Scientist: The target is a DUF3892 domain-containing protein from Actinomycetes.

Target sequence: MAEYEIVCTVQTGCTAGGHILAVGRGGDVLRVDDVYTSMDNGDRYFTDADGRKAYVRKWACTCGVGTLKSAADATLRNNLDSLPLCG

Starting nanobody, numbered sequentially along the chain: EVQLVESGGRLVRTGGSLRLSCAASGRTSSIYATGWFRQAPGKEREVVAAIFPRYNLTWHADFVKGRFTISRDNAKNTVYLQMNSLKPEDTAVYYCAAPDRPTRTDEDYDYWGQGTQVTVSS

Folding the sequences together gives this model.
Amino acid sequence: MAEYEIVCTVQTGCTAGGHILAVGRGGDVLRVDDVYTSMDNGDRYFTDADGRKAYVRKWACTCGVGTLKSAADATLRNNLDSLPLCG
Amino acid sequence: EVQLVESGGRLVRTGGSLRLSCAASGRTSSIYATGWFRQAPGKEREVVAAIFPRYNLTWHADFVKGRFTISRDNAKNTVYLQMNSLKPEDTAVYYCAAPDRPTRTDEDYDYWGQGTQVTVSS
Repeated sequence: MAEYEIVCTVQTGCTAGGHILAVGRGGDVLRVDDVYTSMDNGDRYFTDADGRKAYVRKWACTCGVGTLKSAADATLRNNLDSLPLCG
Repeated sequence: EVQLVESGGRLVRTGGSLRLSCAASGRTSSIYATGWFRQAPGKEREVVAAIFPRYNLTWHADFVKGRFTISRDNAKNTVYLQMNSLKPEDTAVYYCAAPDRPTRTDEDYDYWGQGTQVTVSS
């Protein structure tokens, strides 16, 4: 089991306002589908602000696509939505 | 400054196919994303698909998934929307658009084309 820090996101607008398409880890940008496959293989993904980790979970956007969200115990500072865009 | 020009809209029968083009000119090497949008009379504009060239990522709205495909020809600075299995409800003016900078939503898109009409008859 590996744990990966997400450091940026690629996002798009959608009929529900927007969602994450891809995330950056360790210099790579991974599609949500690849993250899902990684999670199915037992890997975990997290964000970190000031040493406080928030783990990432699968989420179904109301626009009909699978995406990612921070777990319910995330703060405003360590939430996926607080990360910079991957540029 | 980026200029966008759509082309390819026309009348087609239900079940038909059509490819729209969005030709970009100006400062095109820094385009973060290009989106296709549509607006039917009396309805709000809606996002149809988007492409993010740096990451080779695409996204399609659920109502067109499996029928429409966004793509890009980097050599021509042109983004396409391949539209298959067209339905009367796809009738709309189609626009391409791009933001000036990385953005979280399509509300921040800065450059818009003039639009191209797609009409799907029964």

Every structure and outcome here is computed, and none is measured.

What is the expected outcome of mutating the binder's tyrosine 55 to tryptophan?

Colleague: Tyr55, in CDR2, rests against the target's Val10, Val29 and Cys86 and hydrogen bonds to the backbone of Cys86 and Gly87. The prediction is improved binding, so this mutant becomes the best design so far. Tryptophan keeps the packing partners and gives up the hydrogen bonds, which suggests that a broad ring on this nonpolar patch is worth more than those bonds.

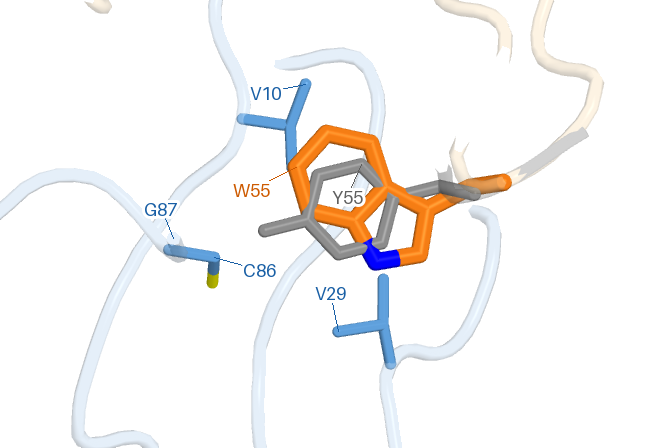
Tyrosine 55 to tryptophan, with the old side chain gray, the new one orange, and target residues Val10, Val29, Cys86 and Gly87 blue. The close-ups each come from a single predicted structure, whose polar contacts are dashed; the description keeps to bonds found in a majority of the models.

Scientist: Does binding rise after changing threonine 58 to isoleucine?

Colleague: Thr58, also in CDR2, only grazes the target's Leu21. Predicted binding falls sharply, and threonine stays. The mutant has no reliable pose, and so faint a contact doesn't explain the loss. Threonine may support the binder's own structure.

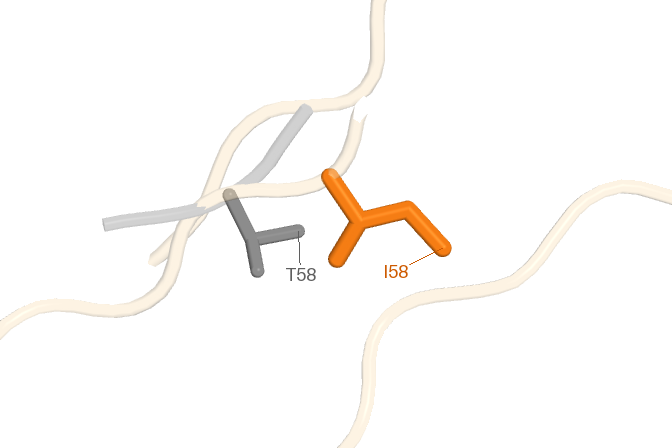
Threonine 58 to isoleucine, with no target residue near enough to draw.

Scientist: Is threonine 103 to leucine an upgrade?

Colleague: Thr103, in CDR3, brushes the target's Gln11 and Leu85. It is a predicted upgrade, and Leu103 is carried forward. Leucine touches the same residues just as lightly, but the binder's Thr105 now meets target Gly17, and its Asp106 meets target Gly13. The benefit may come indirectly, from how the loop settles.

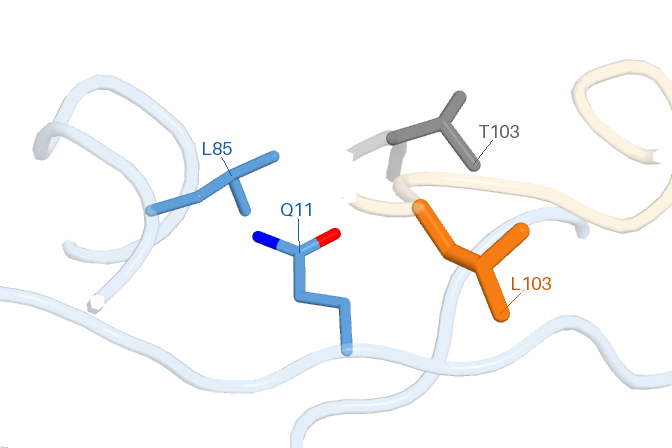
Threonine 103 to leucine, beside target Gln11 and Leu85.

Scientist: Does arginine 54 to phenylalanine make the binder stick better?

Colleague: Arg54, in CDR2, lies against the target's Gly87 and hydrogen bonds to its backbone. Modelled binding gets much worse, so arginine stays. The mutant cannot be placed with confidence, but a phenylalanine side chain cannot donate a hydrogen bond, and it probably suits this end of the target chain poorly.

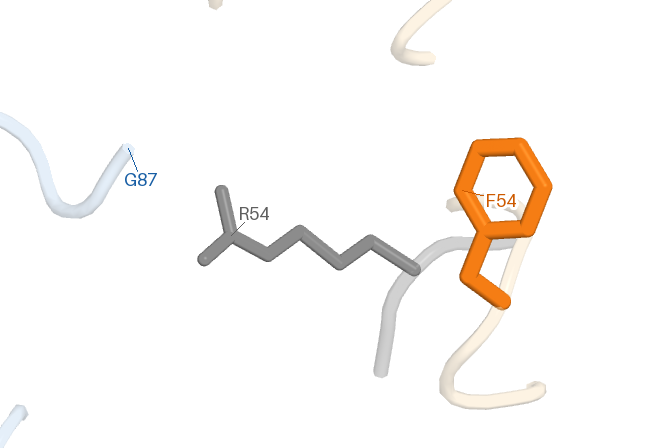
Arginine 54 to phenylalanine, laid onto the earlier design's pose near target Gly87.

Scientist: Should arginine 104 to tyrosine count as a gain-of-binding mutation?

Colleague: Arg104, in CDR3, presses on the target's Gln11 and Leu85 and hydrogen bonds to the backbone of Asp81 and Leu83. The mutant is predicted to lose a great deal of binding and is set aside. No dependable pose emerges. Arginine can reach several backbone carbonyls at once, which tyrosine's lone hydroxyl is unlikely to match.

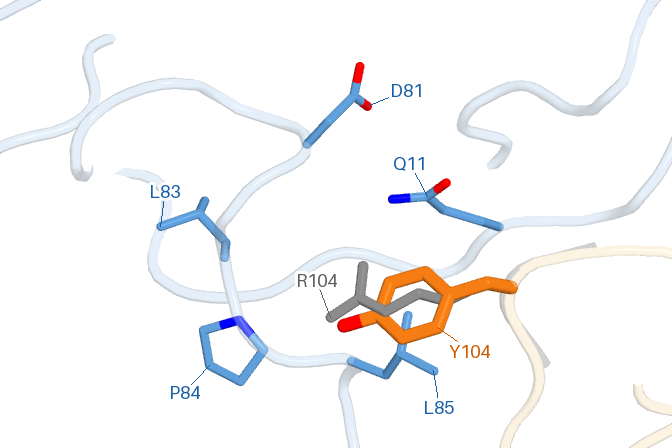
Arginine 104 to tyrosine, among target Gln11, Asp81, Leu83, Pro84 and Leu85.

Scientist: What outcome is expected for tryptophan 59 to tyrosine?

Colleague: The binder's Trp59, in CDR2, covers the target's Thr12, Cys14, His19 and Leu21. Binding is expected to be about unchanged, and the best design so far keeps tryptophan. Tyrosine covers the same residues and adds target Val65, so either aromatic ring seems able to fill this site.

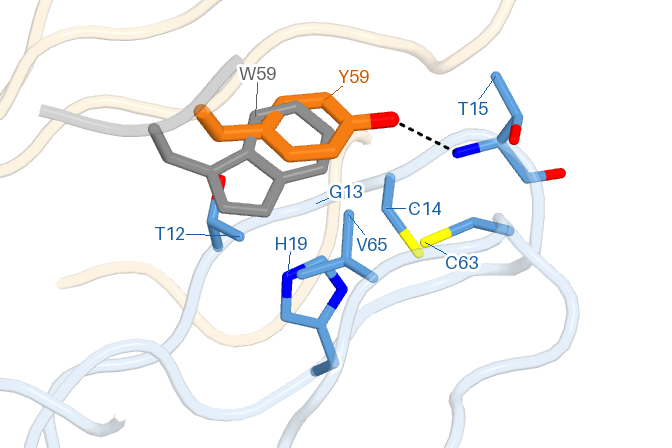
Tryptophan 59 to tyrosine, with target residues including Thr12, Cys14, His19 and Val65.

Scientist: Tell me whether binding rises with arginine 104 to leucine.

Colleague: Arg104 still contacts target Gln11 and Leu85 and bonds to the Asp81 and Leu83 backbone. Computed binding falls, so arginine remains. Leucine keeps only the Leu85 contact, and the binder's Trp59 also loses target Leu21. Nonpolar contact alone seems a poor substitute for arginine's reach and hydrogen bonds.

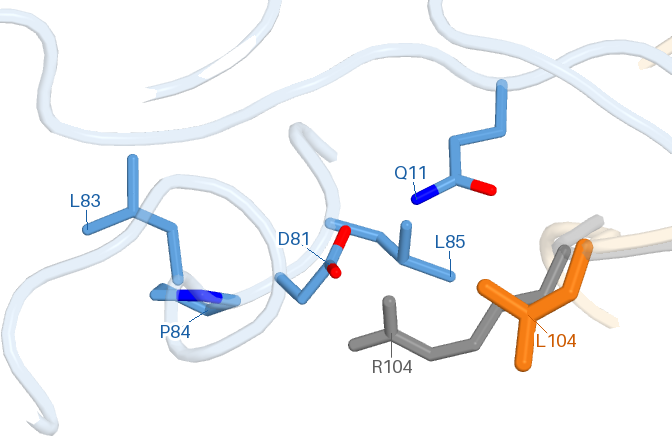
Arginine 104 to leucine, near target Gln11, Asp81, Leu83, Pro84 and Leu85.

Scientist: Would leucine 57 to tryptophan be an upgrade?

Colleague: Leu57, in CDR2, nestles among the target's Val10, Ala22 and Arg31. This is a predicted downgrade and is not kept. The binder adopts a different pose, with the new ring against the target's Tyr36, Lys58 and Trp59. The original site may be too tight to hold tryptophan comfortably.

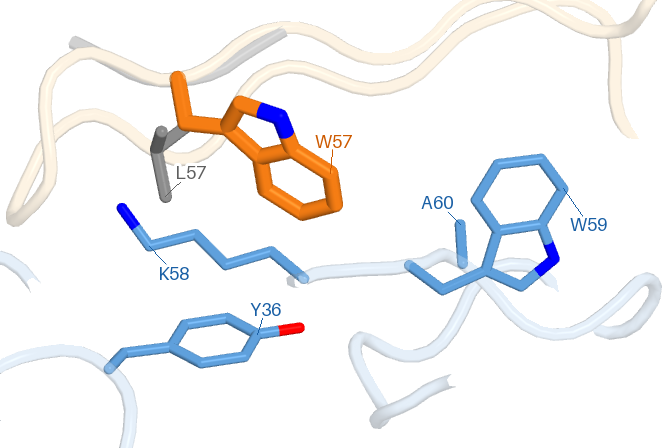
Leucine 57 to tryptophan, with the old binder laid onto the new pose by target Tyr36, Lys58, Trp59 and Ala60.

Scientist: Does the binder hold on better with leucine 103 to isoleucine?

Colleague: Leu103 only skims the target's Gln11 and Leu85. Predicted binding improves, making this the best design so far. Isoleucine skims those residues and target Thr12, while the binder's Trp59 gains contact with target Val65. Isoleucine branches next to the backbone and might steady the loop, though the original threonine does too, so its nonpolar character probably also matters.

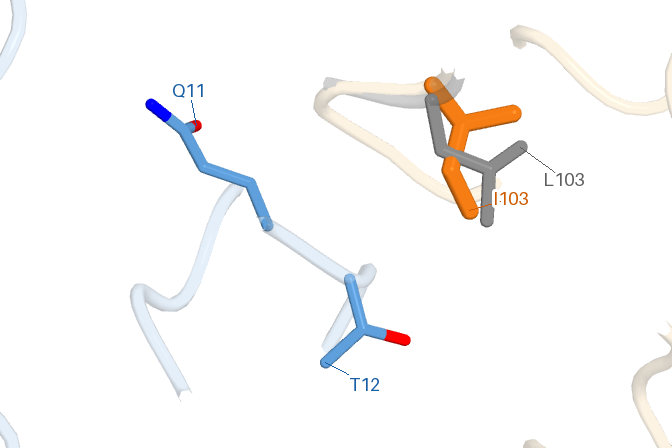
Leucine 103 to isoleucine, beside target Gln11 and Thr12.

Scientist: With Ile103 in place, is arginine 104 to leucine a gain-of-binding mutation?

Colleague: Arg104 has the same target partners: Gln11, Leu85 and the backbone of Asp81 and Leu83. The prediction is a large loss, and arginine is retained. Leucine touches Gln11 and Leu85 without the hydrogen bonds. The binder's Val47, Leu57 and Ile103 gain target Thr15, Leu21 and Thr12, respectively, while its Trp59 loses target Leu21 and Val65. The added packing apparently cannot make up for what is lost.

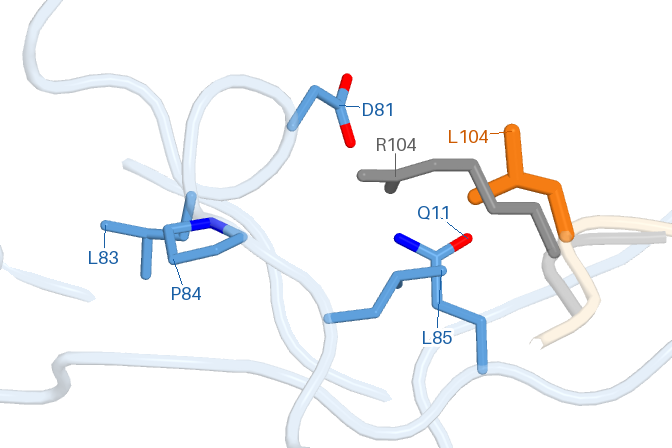
Arginine 104 to leucine, with target Gln11, Asp81, Leu83, Pro84 and Leu85.

Scientist: What should I expect from threonine 105 to serine?

Colleague: Thr105, in CDR3, lightly touches the target's Gly13, Gly17 and Gly18. Diminished binding is expected, so threonine stays. Serine makes faint contact with target Thr12 and Gly13. The missing methyl group may loosen the fit against this glycine-rich stretch, though such light contacts are thin evidence.

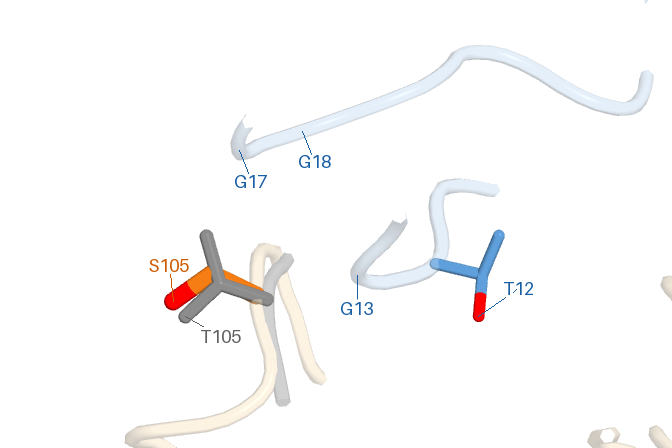
Threonine 105 to serine, near target Thr12, Gly13, Gly17 and Gly18.

Scientist: Does binding go up after tyrosine 32 to serine?

Colleague: Tyr32, in CDR1, hydrogen bonds to the backbone of target Cys86. Modelled binding drops steeply, and the mutation is discarded. Serine makes no consistent contact with the target, although the binder's Ile103 now packs against target Thr12. Serine has a hydroxyl too, but is probably too short to bring it within reach.

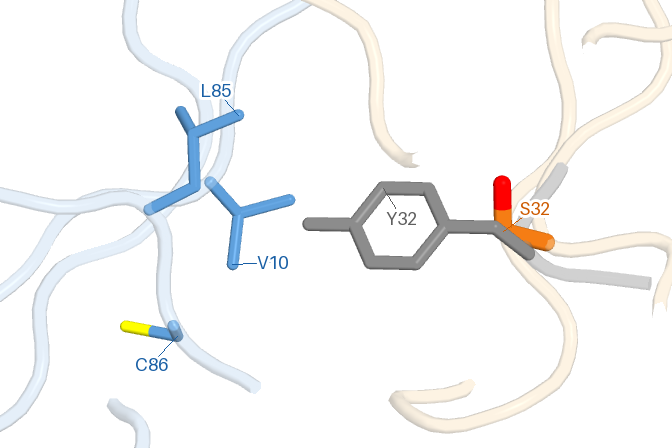
Tyrosine 32 to serine, with target Val10, Leu85 and Cys86.

Scientist: Is changing tryptophan 55 back to tyrosine an upgrade now?

Colleague: Trp55 spreads over the target's Val10, Val29, Cys86 and Gly87. It is a large predicted downgrade, so tryptophan stays. Tyrosine restores the backbone hydrogen bonds to Cys86 and Gly87 but packs only against Val10, Val29 and Cys86. Again, ring area appears to outweigh hydrogen bonding here.

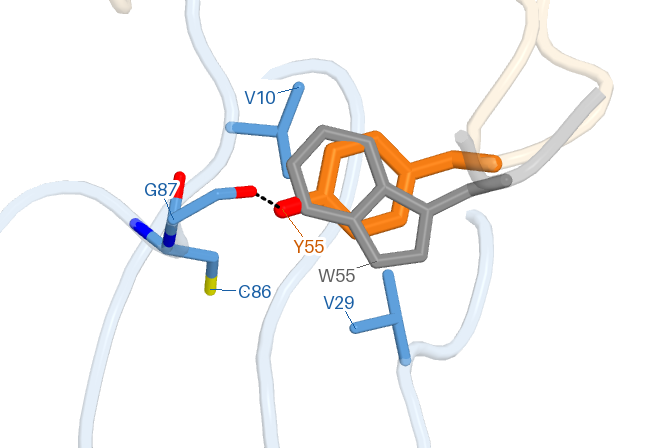
Tryptophan 55 to tyrosine, against target Val10, Val29, Cys86 and Gly87.

Scientist: Does aspartate 106 to tryptophan help the binder stick?

Colleague: Asp106, in CDR3, sits against the target's Gly13. Computed binding is much worse, and aspartate is kept. Tryptophan merely grazes target Gly13 and Cys14, while the binder's Trp59 loses target Val65 and its framework Asp62 loses target Gly64. The bulky ring may nudge the neighbouring surfaces apart.

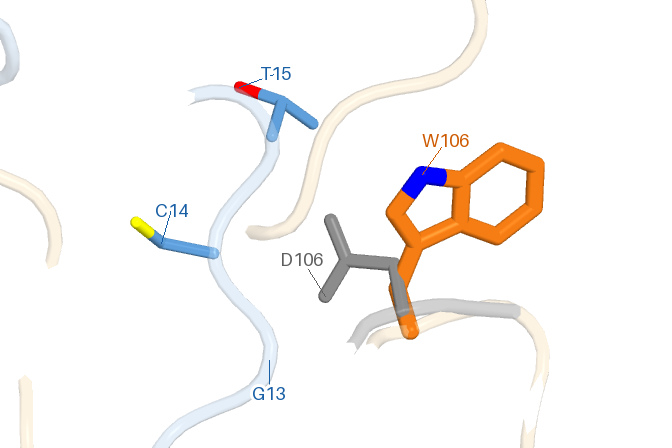
Aspartate 106 to tryptophan, beside target Gly13, Cys14 and Thr15.

Scientist: Would you class leucine 57 to glutamate as a gain of binding?

Colleague: Leu57 occupies the site formed by target Val10, Ala22 and Arg31. A heavy loss is predicted, so leucine remains. There is no trustworthy pose to inspect. Glutamate could in principle pair with Arg31, but burying a charge beside valine and alanine probably costs more than that would return.

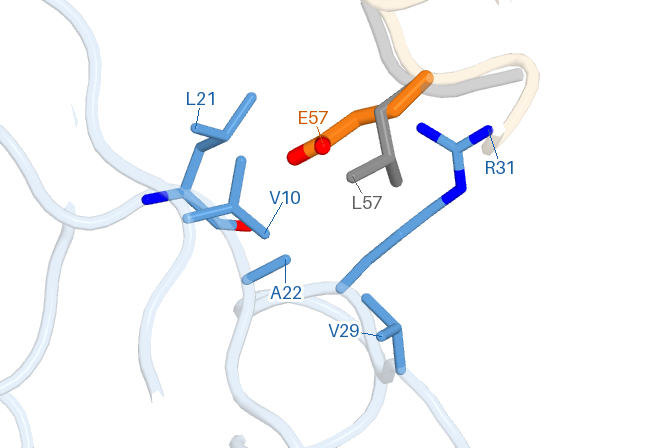
Leucine 57 to glutamate, laid onto the earlier design's pose among target Val10, Leu21, Ala22, Val29 and Arg31.

Scientist: What is the likely outcome of tryptophan 55 to asparagine?

Colleague: Trp55 lies across target Val10, Val29, Cys86 and Gly87. Predicted binding is greatly diminished, and the mutant is dropped. Its placement is uncertain, but a small polar side chain would likely leave the valines uncovered, in keeping with the preference for tryptophan over tyrosine.

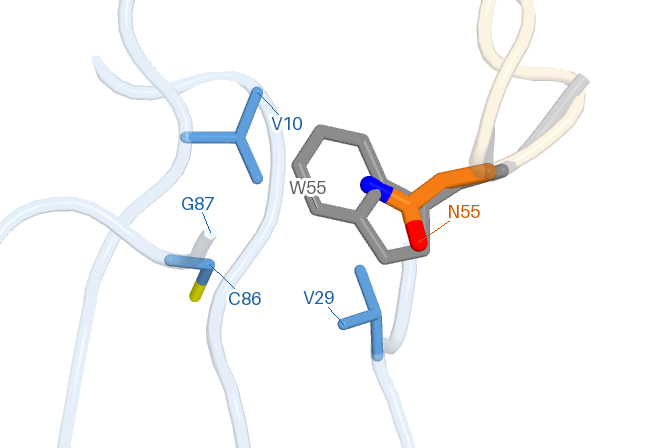
Tryptophan 55 to asparagine, laid onto the earlier design's pose by target Val10, Val29, Cys86 and Gly87.

Scientist: Does binding rise with arginine 54 to asparagine?

Colleague: Arg54 both packs against and hydrogen bonds to target Gly87. Binding is predicted to fall, so arginine stays. Asparagine scarcely reaches Gly87, and the binder's Leu57, Trp59 and Asp62 lose target Ala22, Val65 and Gly64, respectively. Together with the phenylalanine mutant, this suggests a need for both length and a hydrogen bond donor, and perhaps positive charge.

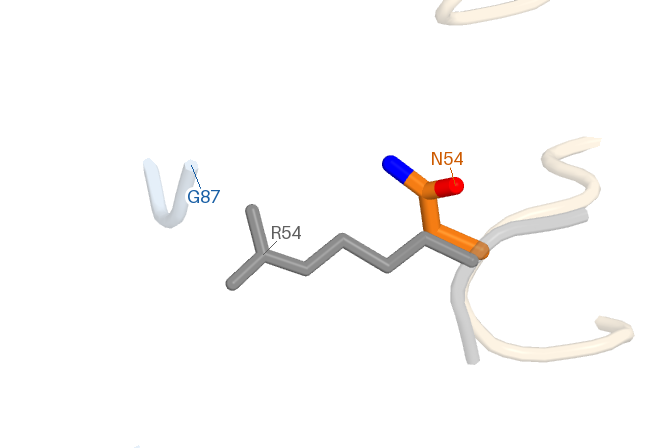
Arginine 54 to asparagine, next to target Gly87.

Scientist: Is leucine 57 to tryptophan an upgrade in the design carrying Ile103?

Colleague: Leu57 still touches target Val10, Ala22 and Arg31. It is a severe downgrade in the prediction and is not adopted. This time tryptophan stays at that site and also reaches target Val29, so the contacts alone don't explain the loss. Crowding is plausible, and would fit the changed pose seen earlier.

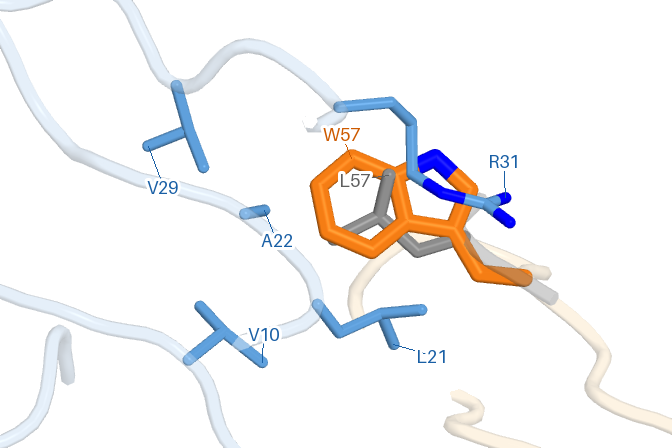
Leucine 57 to tryptophan, among target Val10, Leu21, Ala22, Val29 and Arg31.

Scientist: Does phenylalanine 52 to arginine give a better grip on the target?

Colleague: Phe52, in CDR2, rests on the target's Val10, Thr12 and Leu21. Modelled binding is far worse, and phenylalanine stays. The mutant finds no convincing pose. A flexible, charged side chain is probably a poor replacement for a ring on this largely nonpolar strand surface.

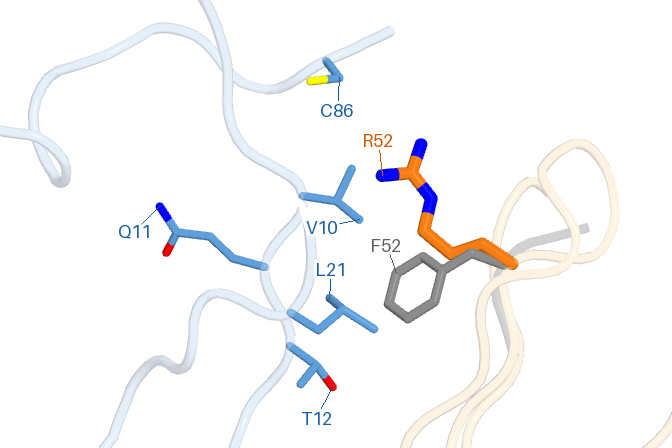
Phenylalanine 52 to arginine, laid onto the earlier design's pose near target Val10, Gln11, Thr12, Leu21 and Cys86.

Scientist: Which design is best overall?

Colleague: The one with tyrosine 55 to tryptophan and threonine 103 to isoleucine. It is predicted to bind far better than the starting design, with a confidently modelled interface.

Its sequence is: EVQLVESGGRLVRTGGSLRLSCAASGRTSSIYATGWFRQAPGKEREVVAAIFPRWNLTWHADFVKGRFTISRDNAKNTVYLQMNSLKPEDTAVYYCAAPDRPIRTDEDYDYWGQGTQVTVSS

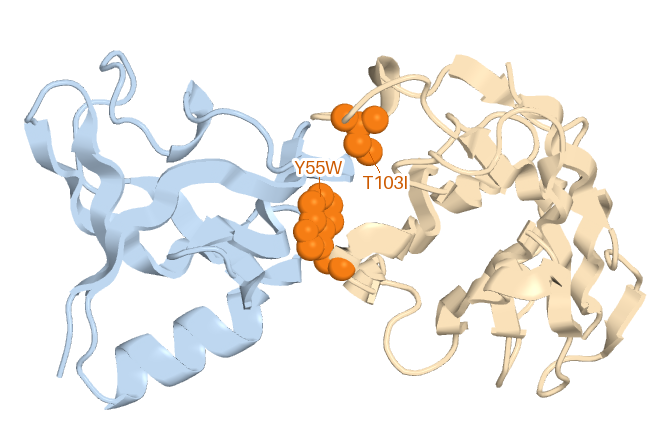
The whole final complex, with the target pale blue, the binder pale orange and the side chains that differ from the start as orange spheres.

Scientist: What does this target want from a binder?

Colleague: The predictions favor a nonpolar CDR2 face over the target's strands, around Val10, Leu21, Ala22 and Val29. On the binder, that means phenylalanine at 52, tryptophan at 55, a moderately sized leucine at 57, and either tryptophan or tyrosine at 59.

They also favor long side chains that hydrogen bond to the backbone near the end of the target chain: binder Tyr32 to target Cys86, binder Arg54 to target Gly87, and binder Arg104 to target Asp81 and Leu83. At binder position 103, isoleucine does best of the residues compared, despite its light contact.

The changes predicted to hurt the binder are charge at 52 or 57, a bulky ring at 57 or 106, a smaller residue at 32 or 55, and replacing either of those arginines. Its Thr58 and Thr105 are also best kept, even though they hardly touch the target.